Scientist: The target is a bacterial ryanodine receptor, Ryr, possibly a single domain: MKETYTPQSVDTSKINLPGSIMELVELLAQNSHDIWAQRRIQEGWTFGTSRDDVNKKHPCLVPYQQLPESEKEYDRDSVTATIKVIIALGYVIEKRKETFNDKKLHRFT

The starting binder is a nanobody, numbered sequentially along its chain: QLQLVESGGGLVQAGGSMRLSCAASRNIFGDSMGWHRQAPGKQRELVAKILNSDIKYADSVKGRFTISRDNTKNTVYLQMNSLKVEDTAVYYCAAKDFAEKVLYWGQGTQVTVSS

Structure prediction before any mutation:
Amino acid sequence: MKETYTPQSVDTSKINLPGSIMELVELLAQNSHDIWAQRRIQEGWTFGTSRDDVNKKHPCLVPYQQLPESEKEYDRDSVTATIKVIIALGYVIEKRKETFNDKKLHRFT
Amino acid sequence: QLQLVESGGGLVQAGGSMRLSCAASRNIFGDSMGWHRQAPGKQRELVAKILNSDIKYADSVKGRFTISRDNTKNTVYLQMNSLKVEDTAVYYCAAKDFAEKVLYWGQGTQVTVSS
């Protein structure tokens, strides 16, 4: 008998995200970028046109909206992957609707 | 400090097939890997991306191209079938290192599809 840890990720190959989720993907990608940038700045990094580990310069130390589209496209991948796992596991993601007195109607935690 | 080296490009007749390879200098498991292409006078465009089991293709190549990955060889492939003259471009491998927030690029390999 052999006891082997064989990691297996959730198969999301058949999950397609609805277009309505893309606003959320952008917000989460921006938040992830900002958290990464905060850590780099706390460590003494600043913007530079090229990555320079000796002088702690990084070209992505700009606001998310100023990143090249190629950078943003890949930044969305980790967010998208997590959302697909959520859906594959049988959950739904809905944006809470806000109306007059909505805070007291249909509350969820 | 990730090096990406593309290979497998060349000349092929329309309707033919070709497989590109991208060798990475380190383990790429967990990275988002992609193929992009740039035709003369045009902007570089996404062809295909893979992250774990999630795959995305550009509409222009869907059904004809297949991206795959062999993590034991740190290699990503692009199988190109039913090639068209419009597929002529320099093809670049890209890898996103999420921990460092860096997008790495290879040097590119030329694919030329003749009619």

Where does it sit?

Colleague: On a largely helical surface, where the target's Tyr74 lies among acidic Glu71, Glu73, Asp75 and Asp77, with Trp36 and Arg51 also in the site. Every structure and outcome here is a computed prediction, not a measurement.

Scientist: In CDR2, Ser53 grazes target residues 10 to 13, and Lys56 forms a salt bridge with target Glu73. Your verdict on p.Ser53Thr/p.Lys56Glu: tighter, looser or the same?

Colleague: Predicted about the same, so the start remains our reference, the best design so far. Thr53 grazes target Thr12, Glu56 has no steady partner, and binder Lys49 also loses its bridge to Glu73. Those bridges seem dispensable.

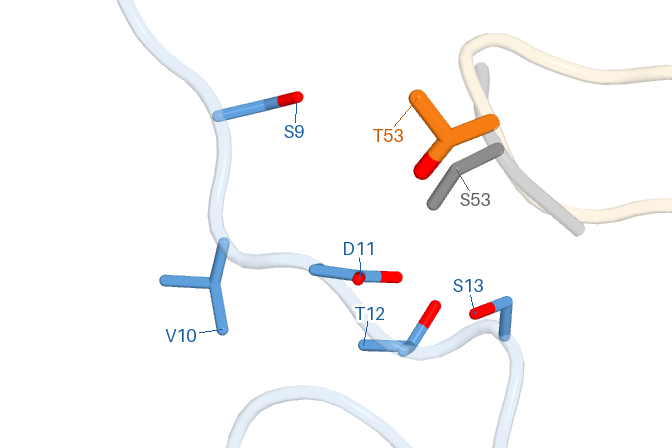
The p.Ser53Thr replacement, old side chain gray and new orange, with target Ser9 to Ser13 in blue. Only one of the repeated predictions is pictured each time, with dashes for its possible hydrogen bonds; some don't hold up in repeat predictions, and the text doesn't count them.

Scientist: Phe29 in CDR1 makes no lasting contact. True or false: p.Phe29Tyr would outperform the reference.

Colleague: False, they are predicted to tie. Tyrosine finds no partner either.

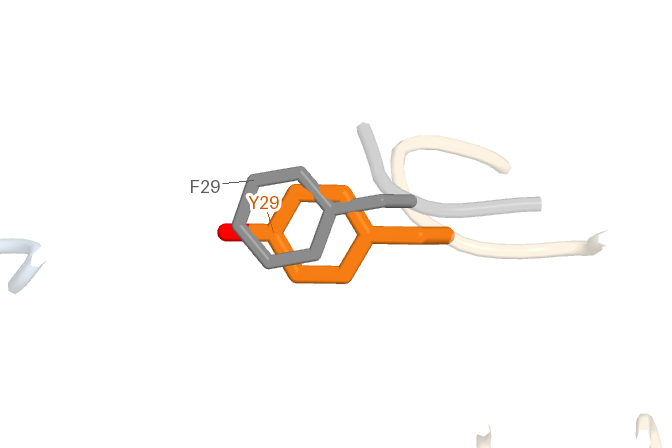
The p.Phe29Tyr replacement, with no target residue close enough to draw.

Scientist: Phe98 in CDR3 rests against target Ser78. Is the binder worse after p.Phe98Ala?

Colleague: No, modelled binding is about the same. Alanine loses that contact, suggesting the ring contributes little here.

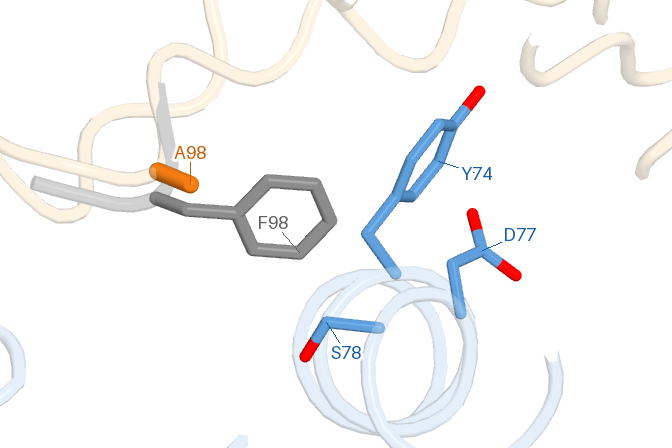
The p.Phe98Ala replacement beside target Tyr74, Asp77 and Ser78.

Scientist: Met33 in CDR1 brushes target Tyr74. What affinity change is expected for p.Met33Leu?

Colleague: None to speak of. Leucine brushes the same ring, and binder Lys49 stops packing against target Glu73 at no apparent cost.

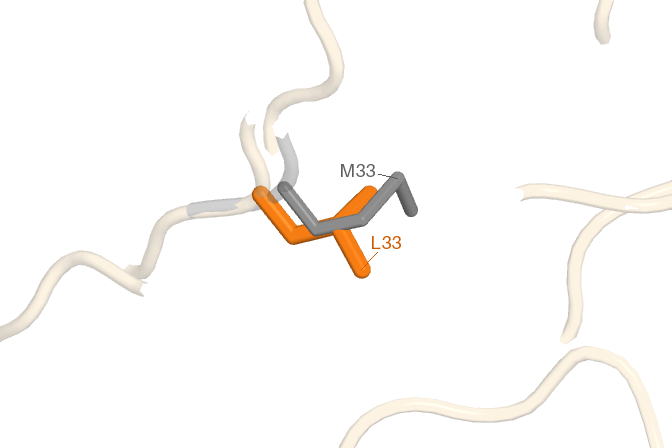
The p.Met33Leu replacement, with no target residue in drawing range.

Scientist: Ser32 in CDR1 touches target Tyr74 and Asp77, hydrogen bonding to the latter. Does p.Ser32Phe push affinity up or down?

Colleague: Up, in the prediction, making this the reference. Phenylalanine covers target Tyr74, Asp77 and Ser78. Binder Phe98 gains target Asp75, and binder Ala99 gains backbone hydrogen bonds to target Trp36 and Arg40. Meanwhile binder His36 leaves Tyr74, and binder Lys49 loses its bond to Glu73's backbone. Broader packing and a resettled CDR3 may outweigh those losses.

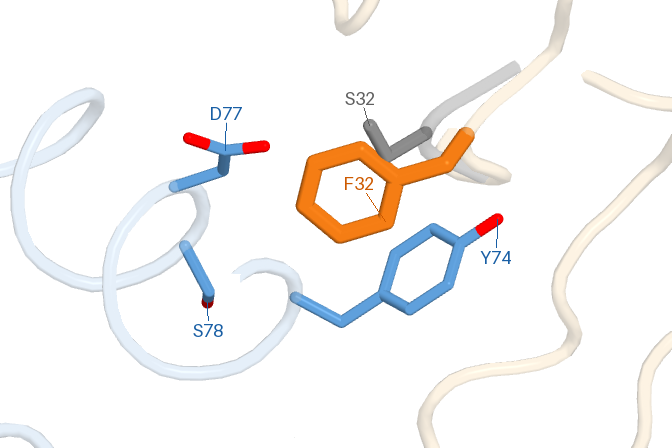
The p.Ser32Phe replacement beside target Tyr74, Asp77 and Ser78.

Scientist: Binder Phe29 still lacks a partner. On this background, is p.Phe29Tyr an upgrade or a downgrade?

Colleague: Neither, a predicted sideways move, so it is not kept. Tyrosine stays unengaged, and binder Ala99 loses its bond to target Arg40.

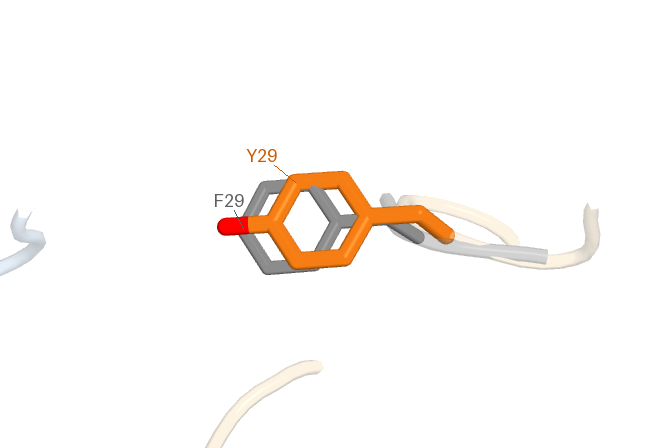
The p.Phe29Tyr replacement, with no target residue near enough to show.

Scientist: Lys96 in CDR3 pairs with target Glu71 and leans on Tyr74. Is p.Lys96Leu tighter, looser or the same?

Colleague: Looser, as modelled, with no reliable placement of the binder. Leucine offers Glu71 no polar partner, which may be the cost.

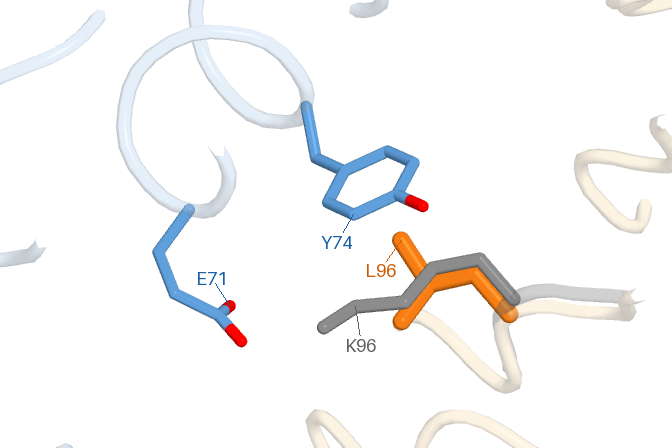
The p.Lys96Leu replacement beside target Glu71 and Tyr74.

Scientist: Lys101 in CDR3 lies against target Trp36 and Cys60, hydrogen bonds to His33 and forms a salt bridge with Asp75. True or false: p.Lys101His would beat the reference.

Colleague: False, it is predicted to underperform, and its pose is uncertain. Shorter and mostly neutral, histidine probably cannot sustain the bridge.

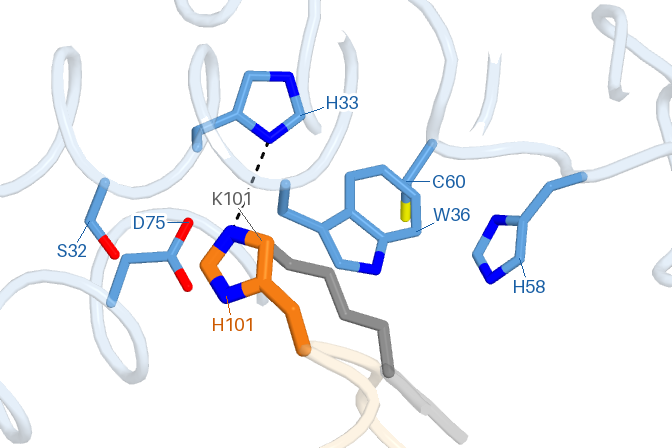
The p.Lys101His replacement among target His33, Trp36, His58, Cys60 and Asp75.

Scientist: Binder Phe32 covers target Tyr74, Asp77 and Ser78. Is binding worse after p.Phe32Lys?

Colleague: Yes, predicted far worse, with no dependable pose. Despite the nearby acid, burying a charge against Tyr74 may cost more than it returns.

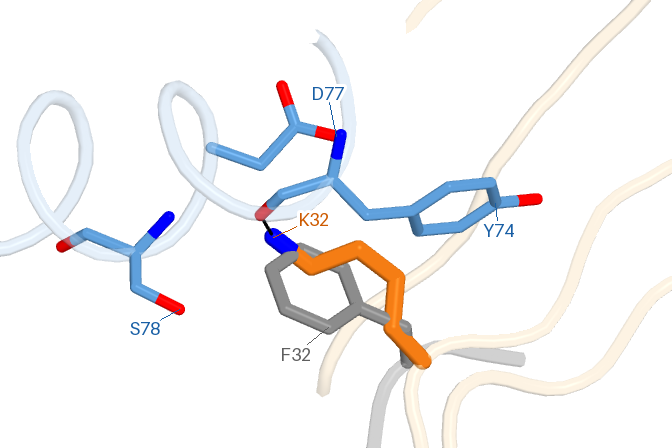
The p.Phe32Lys replacement beside target Tyr74, Asp77 and Ser78.

Scientist: Asp31 in CDR1 has no steady contact. What affinity change is expected for p.Asp31Phe?

Colleague: Hardly any, so it is not kept. The ring finds no partner. Binder Phe98 gains target Tyr74, while binder Ser53, Ala99 and Lys101 lose hydrogen bonds to target Thr12, Arg40 and His33, respectively.

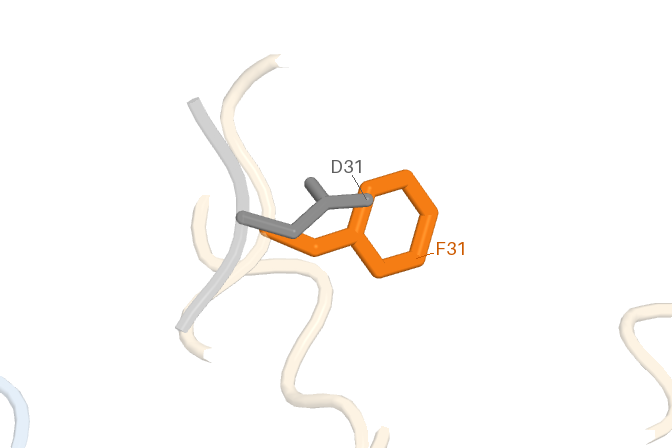
The p.Asp31Phe replacement, with no target residue close enough to draw.

Scientist: Binder Lys101 bridges to target Asp75 beside Trp36. In your opinion, does p.Lys101Arg move affinity up or down?

Colleague: Sharply down, by prediction, with no trustworthy pose. The charge is preserved, so I suspect arginine's broader tip does not fit.

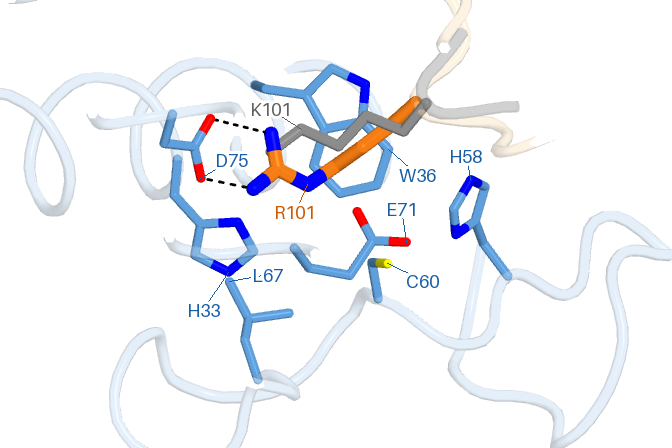
The p.Lys101Arg replacement among target His33, Trp36, Cys60, Glu71 and Asp75.

Scientist: Glu100 in CDR3 forms salt bridges with target Arg40 and Arg51, and its backbone bonds to Arg51 and His58. Is p.Glu100Tyr an upgrade or a downgrade?

Colleague: A predicted downgrade, with the placement unresolved. Removing the negative charge that complements those arginines is the likely cause.

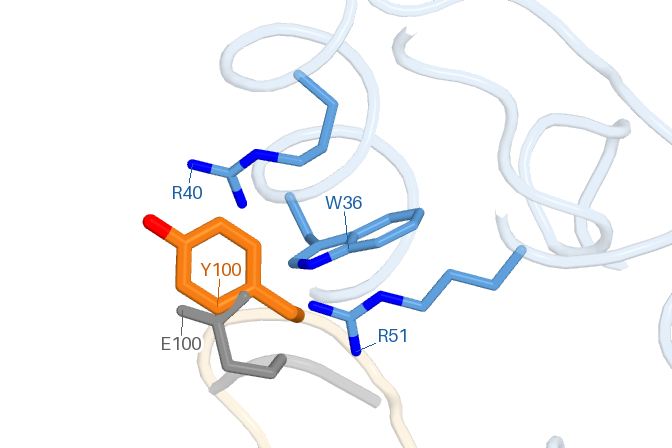
The p.Glu100Tyr replacement beside target Trp36, Arg40 and Arg51.

Scientist: Binder Lys101 reaches past target Trp36 and Cys60 to Asp75. Your verdict on p.Lys101Gly?

Colleague: Looser, the prediction says, without a settled pose. Having no side chain, glycine presumably forfeits both packing and charge pairing.

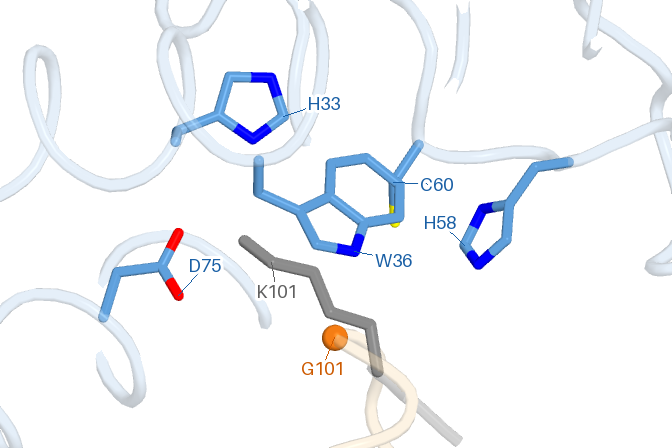
The p.Lys101Gly replacement among target His33, Trp36, His58, Cys60 and Asp75.

Scientist: Binder Lys96 bridges to target Glu71 and touches Tyr74. True or false: p.Lys96Tyr would outperform the reference.

Colleague: True, as computed, and it becomes the reference. Tyrosine packs against both residues and hydrogen bonds to Glu71, though binder Lys101 loses its bond to target His33. A ring with a polar tip apparently serves better than a charge.

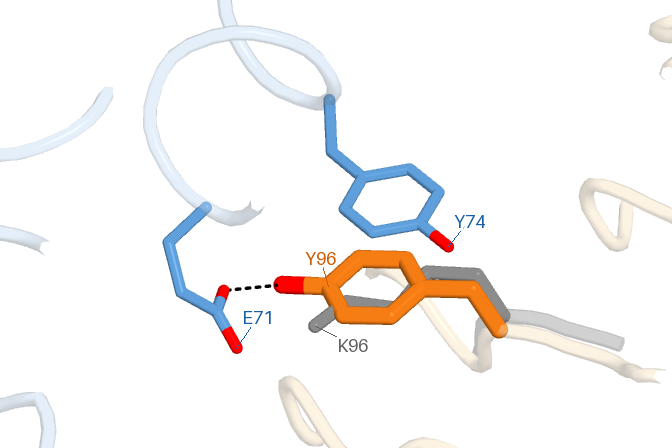
The p.Lys96Tyr replacement beside target Glu71 and Tyr74.

Scientist: Binder Lys101 retains target Trp36, Cys60 and Asp75. Is binding worse after p.Lys101Phe?

Colleague: Yes, modelled as far worse, with no credible pose. The ring probably crowds this space while leaving Asp75 unpaired.

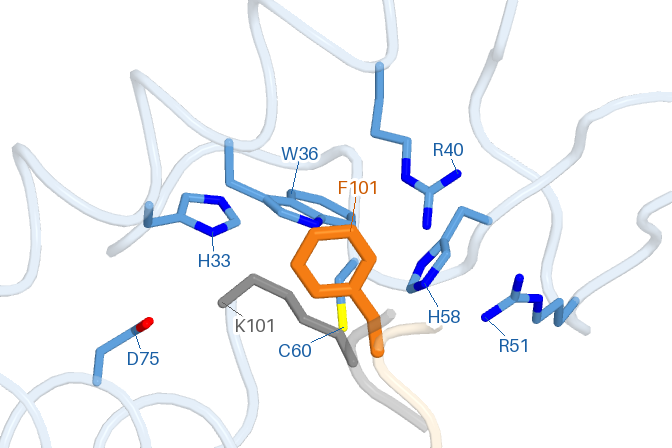
The p.Lys101Phe variant laid onto the earlier design's pose, near target His33, Trp36, Cys60 and Asp75.

Scientist: Binder Tyr96 lies against target Glu71 and Tyr74, hydrogen bonding to Glu71. What affinity change is expected for p.Tyr96Trp?

Colleague: A decrease. Tryptophan keeps the packing but loses the hydrogen bond, suggesting the hydroxyl matters. Binder Lys101 regains target His33, which does not compensate.

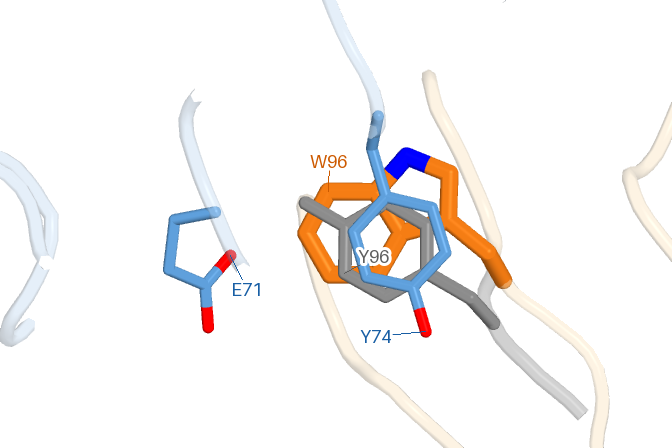
The p.Tyr96Trp replacement beside target Glu71 and Tyr74.

Scientist: Binder Glu100 pairs with target Arg40 and Arg51, and binder Lys101 with target Asp75. Does p.Glu100Val/p.Lys101Ala push affinity up or down?

Colleague: Far down, in the prediction, and the contacts cannot be read reliably. Losing the salt bridges is a plausible reason, though each replacement's share is unknown.

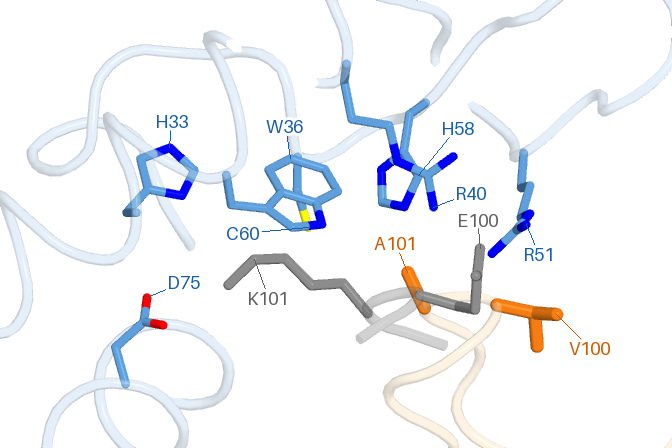
The p.Glu100Val/p.Lys101Ala variant laid onto the earlier design's pose, near target Trp36, Arg40, Arg51 and Asp75.

Scientist: Binder Phe29 remains unengaged in the reference carrying Phe32 and Tyr96. Is p.Phe29Tyr an upgrade or a downgrade here?

Colleague: A predicted upgrade, and the new reference. Tyr29 meets target Pro7, and binder Asn52 meets target Ser9. Since this replacement tied before, its benefit seems to depend on the background, perhaps through Tyr96 adjusting how the binder sits.

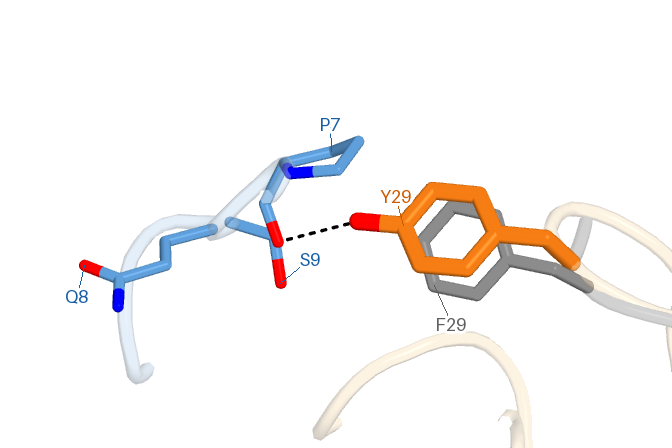
The p.Phe29Tyr replacement beside target Pro7, Gln8 and Ser9.

Scientist: Binder Asp31 has no steady partner, while Phe32 rests on target Tyr74 and Asp77. Is p.Asp31Phe/p.Phe32Ser tighter, looser or the same?

Colleague: Tighter, as modelled, so both are kept. Phe31 makes no lasting contact, Ser32 touches Tyr74, and binder Leu51 gains packing against Asp77. These contacts do not clearly explain the gain, and neither replacement can take the credit alone.

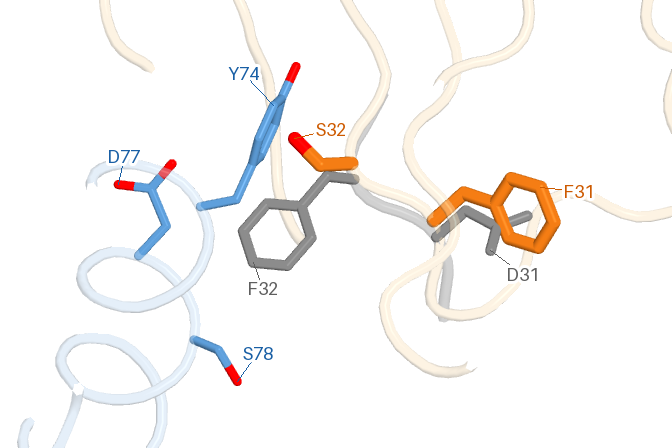
The p.Asp31Phe/p.Phe32Ser replacements, with target Tyr74, Asp77 and Ser78.

Scientist: Which design is best overall?

Colleague: That one, which differs from the start by p.Phe29Tyr/p.Asp31Phe/p.Lys96Tyr, with position 32 back to serine. It is predicted to bind far better than the start, through a confidently modelled interface: QLQLVESGGGLVQAGGSMRLSCAASRNIYGFSMGWHRQAPGKQRELVAKILNSDIKYADSVKGRFTISRDNTKNTVYLQMNSLKVEDTAVYYCAAYDFAEKVLYWGQGTQVTVSS

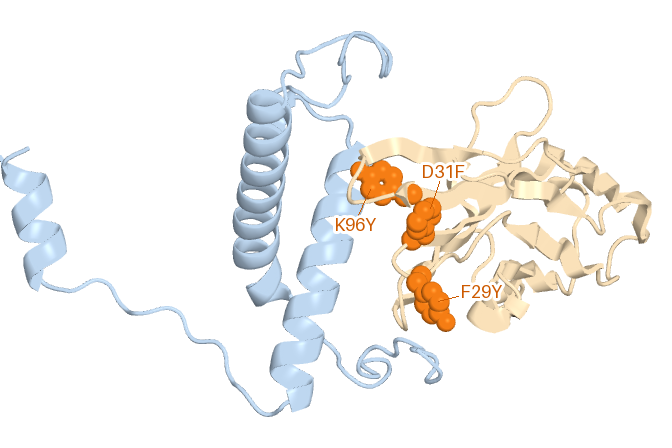
The final complex, target pale blue and binder pale orange, with side chains that differ from the start as orange spheres.

Scientist: So what does this target want from a binder?

Colleague: The predictions favor an interface carried by CDR3. Binder position 100 suits glutamate, facing target Arg40 and Arg51. Position 101 suits lysine, whose slender chain passes target Trp36 and Cys60 to reach Asp75. Position 96 suits tyrosine, which packs against target Tyr74 while hydrogen bonding to Glu71.

CDR1 depends more on context. The predictions favor Tyr29 once it can reach target Pro7. At binder position 32, phenylalanine helps on the starting background, but serine together with Phe31 does better later. Binder positions 33, 53, 56 and 98 tolerate the replacements tried on the starting design, without gain.

They argue against lysine at binder position 32, leucine or tryptophan at 96, and giving up the acid at 100. Above all, they favor leaving Lys101 alone, since even arginine, with the same charge, fares far worse.